Shaping a minibinder against a HIT family protein

A valine on a strand of the target, a HIT family protein, gave this site its character: it offered its backbone for hydrogen bonding and its side chain for hydrophobic contact. A 70-residue minibinder lay alongside it. All structures and effects on binding described here were computed, and none was tested by experiment.

Target sequence: MGRRCNVADSTDCVFCRIVRGEAPALVVAETRLSLALLDLQPLAAGHCLVISRRHEAWWHDLTAEETTDLFGLARRVARRIKRAYRPDFVATYARGRRIPHVHLFLVPSFAGDPVDRHFNALEGWQEGAGTLAALAEPARRAEVAARLAAIDDD

Starting binder: GEGPVRPRAYARRQGGRTIHIVEIRYVRQDIPPLYMRLRSERLARRAARRLAAARSDEEVDRIIMAALQQ

Modelled complex:
């Protein structure tokens, strides 16, 4: 069962428009199934996005081939970022709340930069949040592990 | 004369659509070319013309950013 209010329609999706040539973009690399774009409001020098060509909200709903292709391109671009700007590492994550079309963020990280500080603040909140402590109880962790292990990949 | 970039505008067919591209090669820097996708041939030719006339890296950047707003 899927909600359709914000997902299946590629007409208004900015990434679909880029793939179709209907919106401008700076393309730094591409494959048959994916595109790597320069972020036009970067958080750090070299900040890129790697997107699927097919309109799909979440990367885990891509086919196996699309997923391999997407992360392969991301790896190639991350290696270019390391060579060009020499960050400590390339932070890589996926969201999609605002734009439900697969896009991996590739954000070069330097110790103490604003993005690094936001991630460190999240880790601090995670350690101290009382509502999260129940999730860390041993019985709860055992239940979660067992539940996930029991689910069929099909 | 030779400015900081050598632009080249061209089109490619992809998935039944025409993709308009400006390839931007840097003359005096050891960096890969940039590939700017634009919505039309007219916009691509205009951006390429302006890039060919650019005299500095700062002007190149301004031209790119302006083209990406169209």

The binder's third strand paired with the target's strand, the backbones of binder Y35 and R37 bonding to target V27 and A25. Binder L68, on the second helix, rested against target P24, A25, L26 and L40. Each candidate was compared with its parent, the best design up to that point.

With R12E+I19P, the binder's predicted hold on the target loosened greatly. Binder R12, on the first strand, had formed a salt bridge with target E30, while I19, on the second, had grazed target V19, R20 and G21. The candidate had no reliable placement. Glutamate may have repelled E30, and proline, which lacks a backbone NH, may have disrupted its strand.

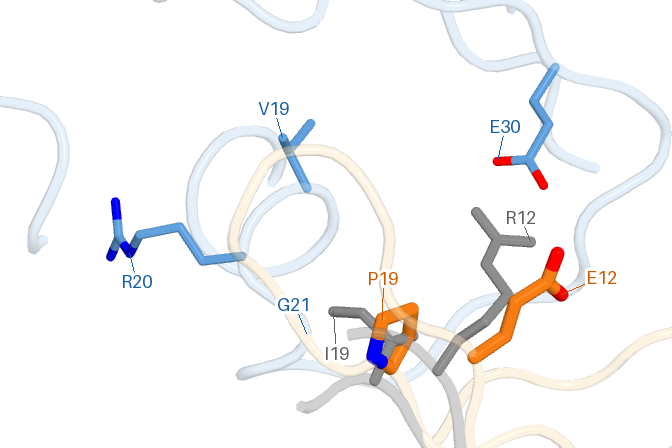
R12E+I19P is shown near target V19, R20, G21 and E30, with old side chains gray, new ones orange and target residues blue. These views use one predicted model apiece and draw its polar contacts as dashes; only those that persist from model to model count as bonds in the text.

The next changes were M36W+R37V, and the modelled hold was far looser. On the third strand, M36 had touched target L26, and R37 had lain across target V27 and L35 while pairing with E30. No dependable bound arrangement emerged. Valine may have been too short to cover that surface, or tryptophan too bulky at 36.

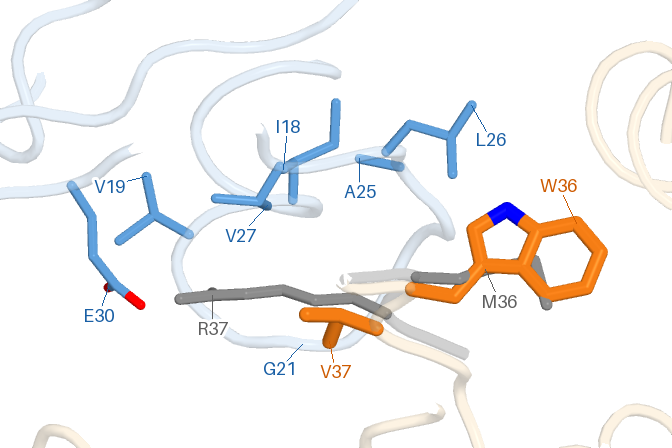
M36W+R37V is overlaid on the parent's pose, beside target A25, L26, V27 and E30.

The thing to know about Y35A+R39H is that it weakened the predicted interaction. Binder Y35 had bonded to target V27, and loop residue R39 had leaned against target E22, A23 and P24. The new contacts were uncertain. Alanine favors strands less than tyrosine does, which may have unsettled the pairing.

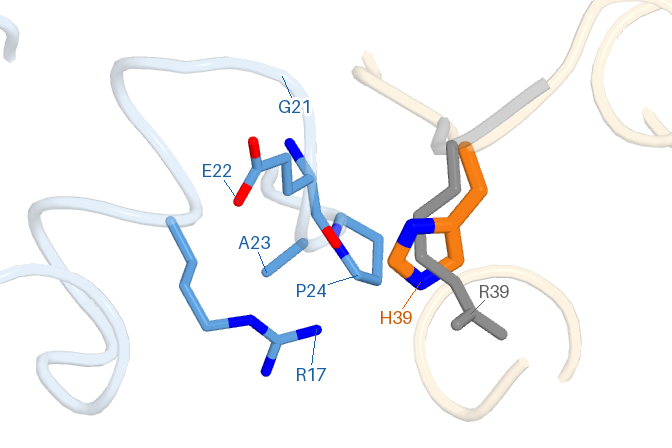
R39H is shown with target R17, G21, E22, A23 and P24.

Once I64V+L68M was introduced, predicted binding was about the same, and the parent stayed. On the second helix, V64 still met target L26, and M68 reached the same target residues as leucine had. This patch apparently tolerated modest exchanges among nonaromatic, hydrophobic side chains.

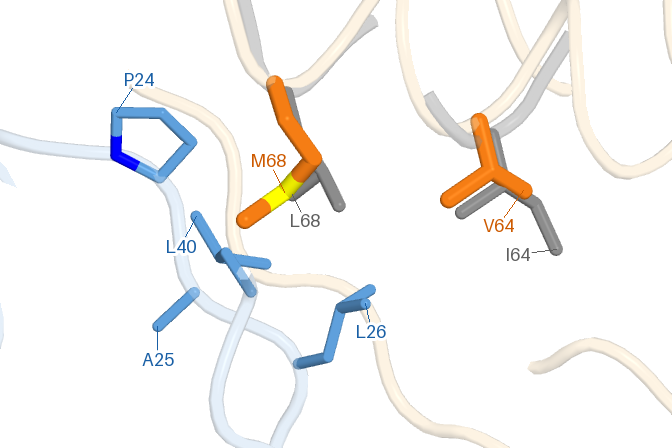
I64V+L68M is shown against target P24, A25, L26 and L40.

With R37W+R39T present, the computed hold tightened, and this candidate became the parent. Binder W37 kept the backbone bond to target A25 and the contacts with V27 and L35, giving up both the E30 salt bridge and a like-charge encounter with target R53. A broad, neutral ring plausibly suited this hydrophobic surface beside mixed charges. T39 retained target E22 and A23 but released P24, and binder Q14 gained a hydrogen bond to the backbone of target V19. Either change could have contributed.

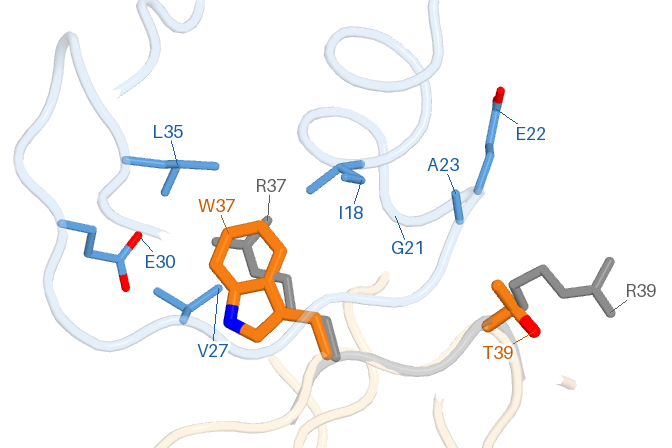
R37W+R39T is shown with target E22, A23, V27, E30 and L35.

With L38F+L68Y, the predicted hold loosened sharply. Binder L38, on the third strand, had brushed target G21 and P24, whereas F38 made no consistent contact. Y68 kept leucine's partners and added target L26 and a hydrogen bond to the A25 backbone. Binder R17 lost touch with target R20. The contacts did not readily explain so large a loss, though two bulkier rings may have strained the fit.

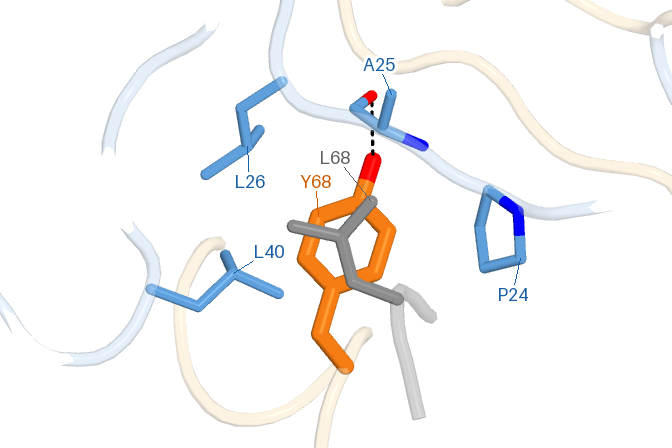
L68Y is shown beside target P24, A25, L26 and L40.

For R17F+W37H, the modelled hold was neither clearly tighter nor looser, so neither change was kept. On the second strand, F17 stayed against target R20, shedding both the repulsion from it and a salt bridge to target E22. The smaller H37 kept target A25 and V27 but lost L35. A gain at one position could have masked a loss at the other.

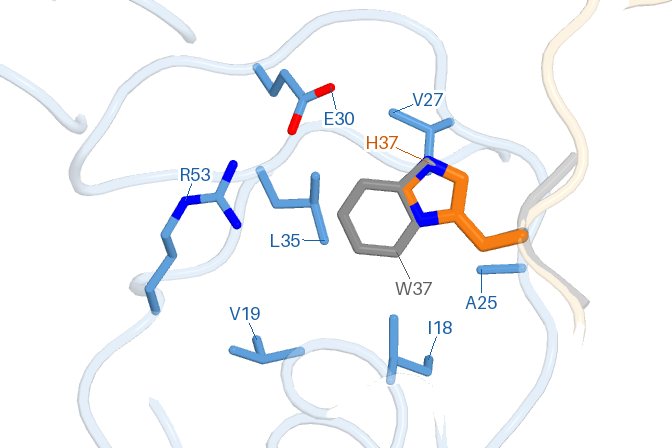
W37H is shown among target A25, V27, E30, L35 and R53.

The point about R12D+Y35F is that it left the predicted interaction much as it was, and the parent remained. D12 lost the salt bridge to target E30 but also escaped the like charge of target R53, while binder Q14 switched its hydrogen bond from target V19 to E30. F35 preserved the backbone bond to target V27. Neither that salt bridge nor the tyrosine hydroxyl seemed essential.

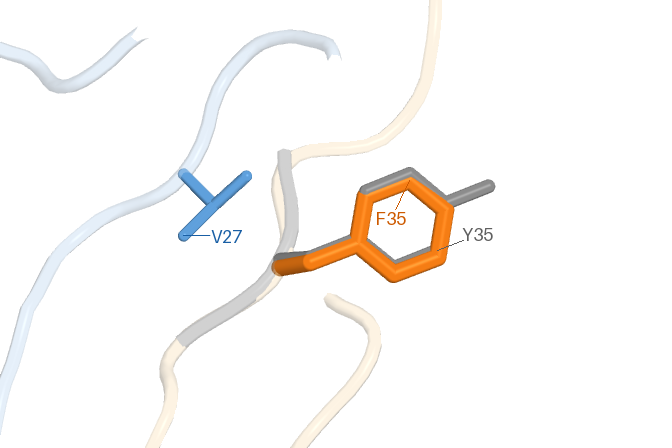
Y35F is shown next to target V27.

Once L34V+L68E was introduced, the design became a weaker binder in the prediction. On the third strand, L34 had nestled against target L26, but valine only skimmed L26 and V27. E68 left target P24, A25 and L40 and touched L26 alone. Shortening one hydrophobic side chain and replacing another with a charged one probably cost nonpolar burial.

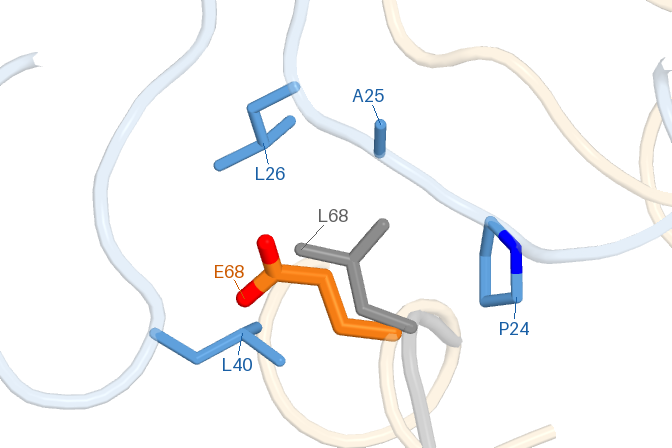
L68E is shown with target P24, A25, L26 and L40.

With R17V+I31G in place, the computed hold tightened, and both changes were carried forward. V17 still touched target R20 without bringing a positive charge to it, although the salt bridge to target E22 was gone. Binder loop position 31 had no consistent target contact before or after. Since F17 had also removed the charge without a net gain, valine's preference for strands or glycine's freedom in the loop may have mattered too.

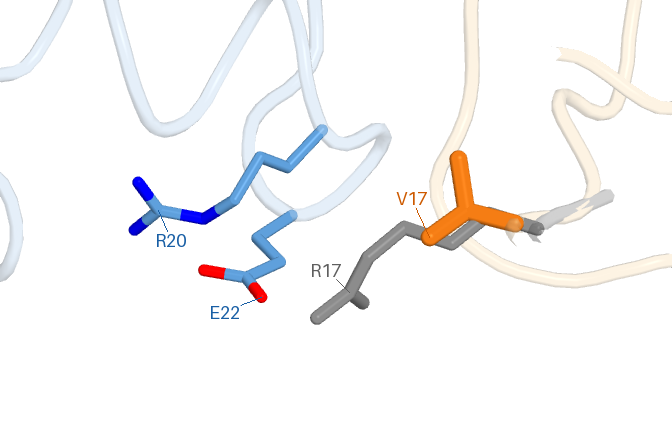
R17V is shown beside target R20 and E22.

With W37F+L68Y, the predicted hold loosened greatly. W37 had covered target V27 and L35, and L68 had met target P24, A25 and L40, but the candidate could not be placed with confidence. L68Y had now appeared in two large losses, which cast suspicion on it without clearing W37F.

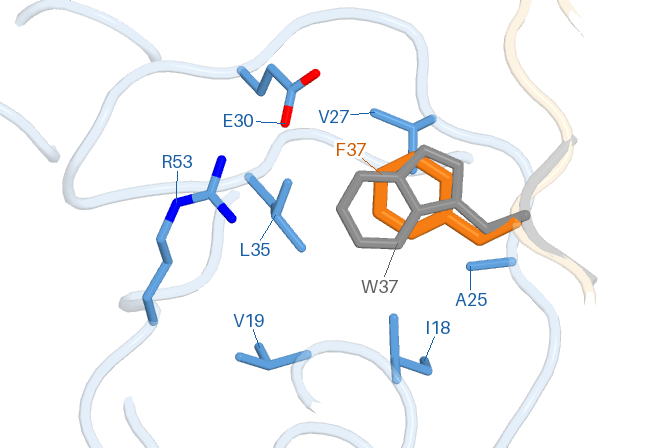
W37F is shown among target A25, V27, E30, L35 and R53.

The changes L34M+W37N came next, and the modelled hold was far looser. M34 kept leucine's contacts with target L26 and V28. N37 retained the backbone bond to target A25 but lost both V27 and L35, suggesting that strand pairing could not make up for missing hydrophobic cover.

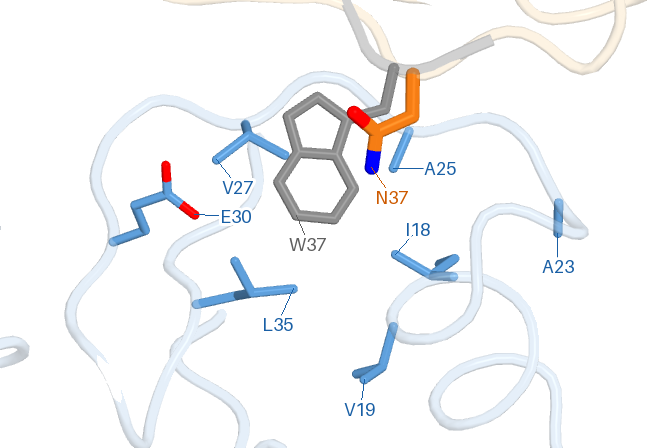
W37N is shown with target A25, V27, E30 and L35.

The thing to know about M36F+T39R is that it weakened the computed interaction. F36 pressed against target L26, which methionine had only grazed in this parent. R39 regained target P24, and binder I64 also reached L26. These added contacts did not explain the decline.

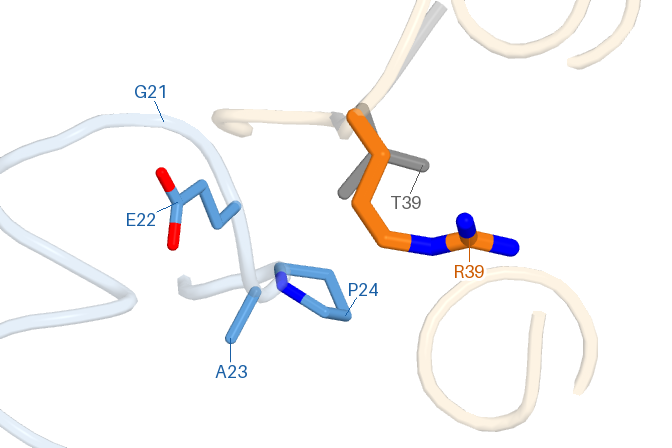
T39R is shown beside target G21, E22, A23 and P24.

Once L38Y+L68H was introduced, predicted binding became far weaker. The leucines had lain lightly against target G21 and P24 and more closely against P24, A25 and L40, respectively, and no trustworthy arrangement replaced theirs. As with L38F+L68Y, rings may have fitted poorly at one or both positions.

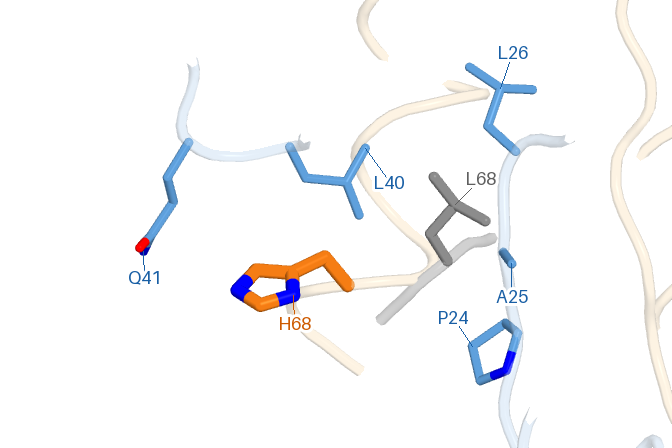
L68H is overlaid on the parent's pose, near target P24, A25, L26, L40 and Q41.

With Y35G+L68F present, the expected hold loosened. G35 maintained the backbone bond to target V27, and F68 added target L26 to leucine's partners, so the contacts offered no clear cause. Glycine may have made the strand too flexible, or the rigid ring may have suited the patch less than leucine.

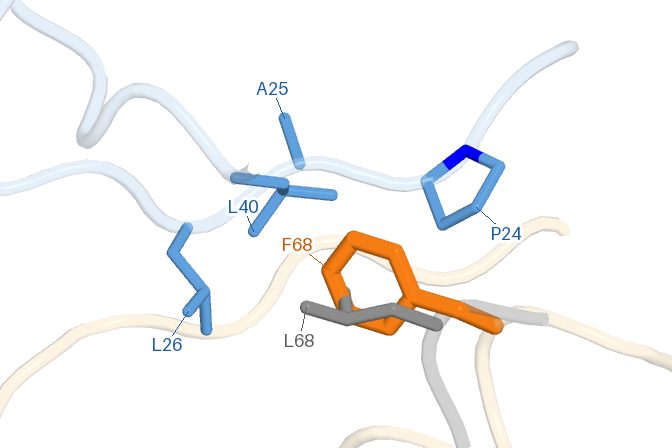
L68F is shown against target P24, A25, L26 and L40.

With W37H+T39R, the binder's predicted hold loosened. H37 again lost target L35, and R39 again added target P24. Both candidates that restored R39 had declined, hinting that threonine suited this loop better, though neither tested it alone.

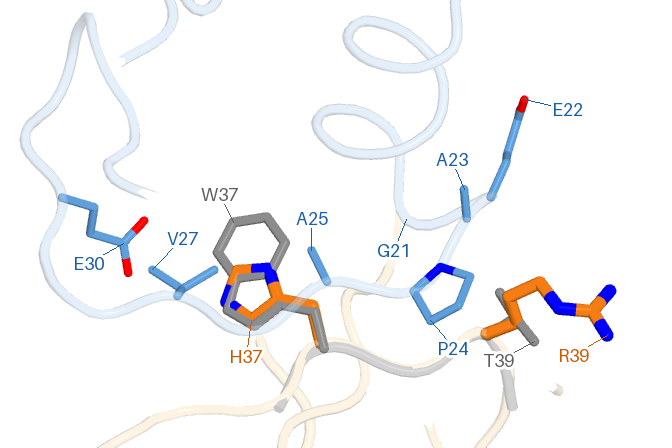
W37H+T39R is shown with target E22, A23, P24, A25 and V27.

For Y35M+W37M, the modelled hold was looser. Both backbone bonds survived, but M37 reached target V27 without L35. A slender, flexible chain probably covered this surface less fully than tryptophan, although losing the ring at 35 may also have counted.

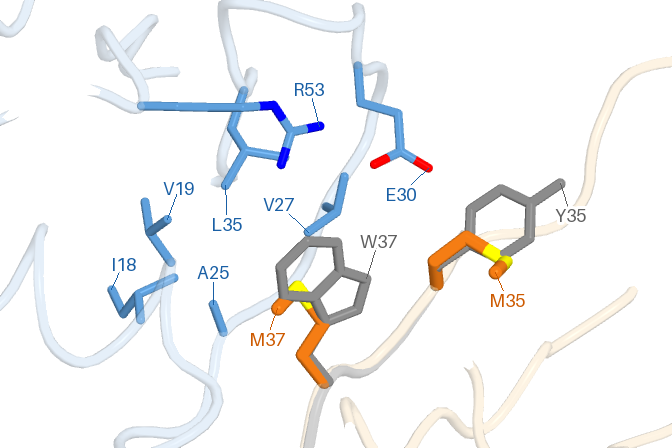
Y35M+W37M is shown among target A25, V27, E30, L35 and R53.

The best design overall carried R17V+I31G+R37W+R39T. It was predicted to bind far better than the start, and its interface was modelled with confidence.

Final binder: GEGPVRPRAYARRQGGVTIHIVEIRYVRQDGPPLYMWLTSERLARRAARRLAAARSDEEVDRIIMAALQQ

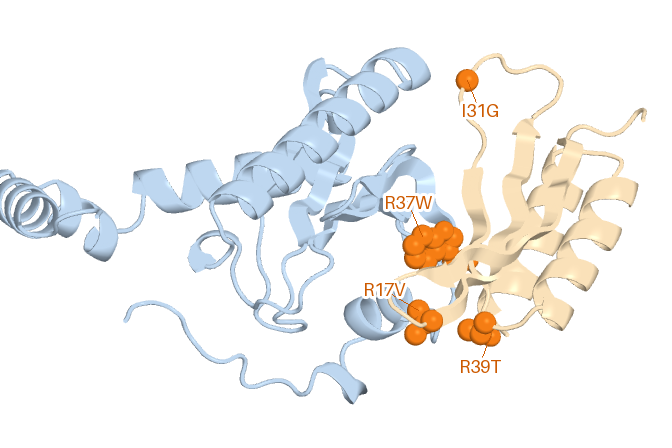
The whole final complex is shown with the target pale blue, the binder pale orange and side chains that differ from the start as orange spheres.

Because changes always came in pairs, preferences at single positions remained inferences. The predictions favored a binder strand paired through positions 35 and 37 with target V27 and A25, with tyrosine or phenylalanine at 35 and tryptophan at 37 to span target V27 and L35. Around that core they favored leucine at 34 against target L26 and V28, and leucine or methionine at 68 against target P24, A25 and L40. Smaller, neutral residues suited the edges: threonine at 39 beside target E22 and A23, and valine at 17 beside target R20, accompanied by glycine at 31.

The predictions argued against proline in the second strand, small residues at 35 or 37, aromatic rings at 36 or 38, and rings or a negative charge at 68. On the whole they favored intact strand pairing covered by well-fitting hydrophobic side chains over extra bulk or salt bridges made next to like charges.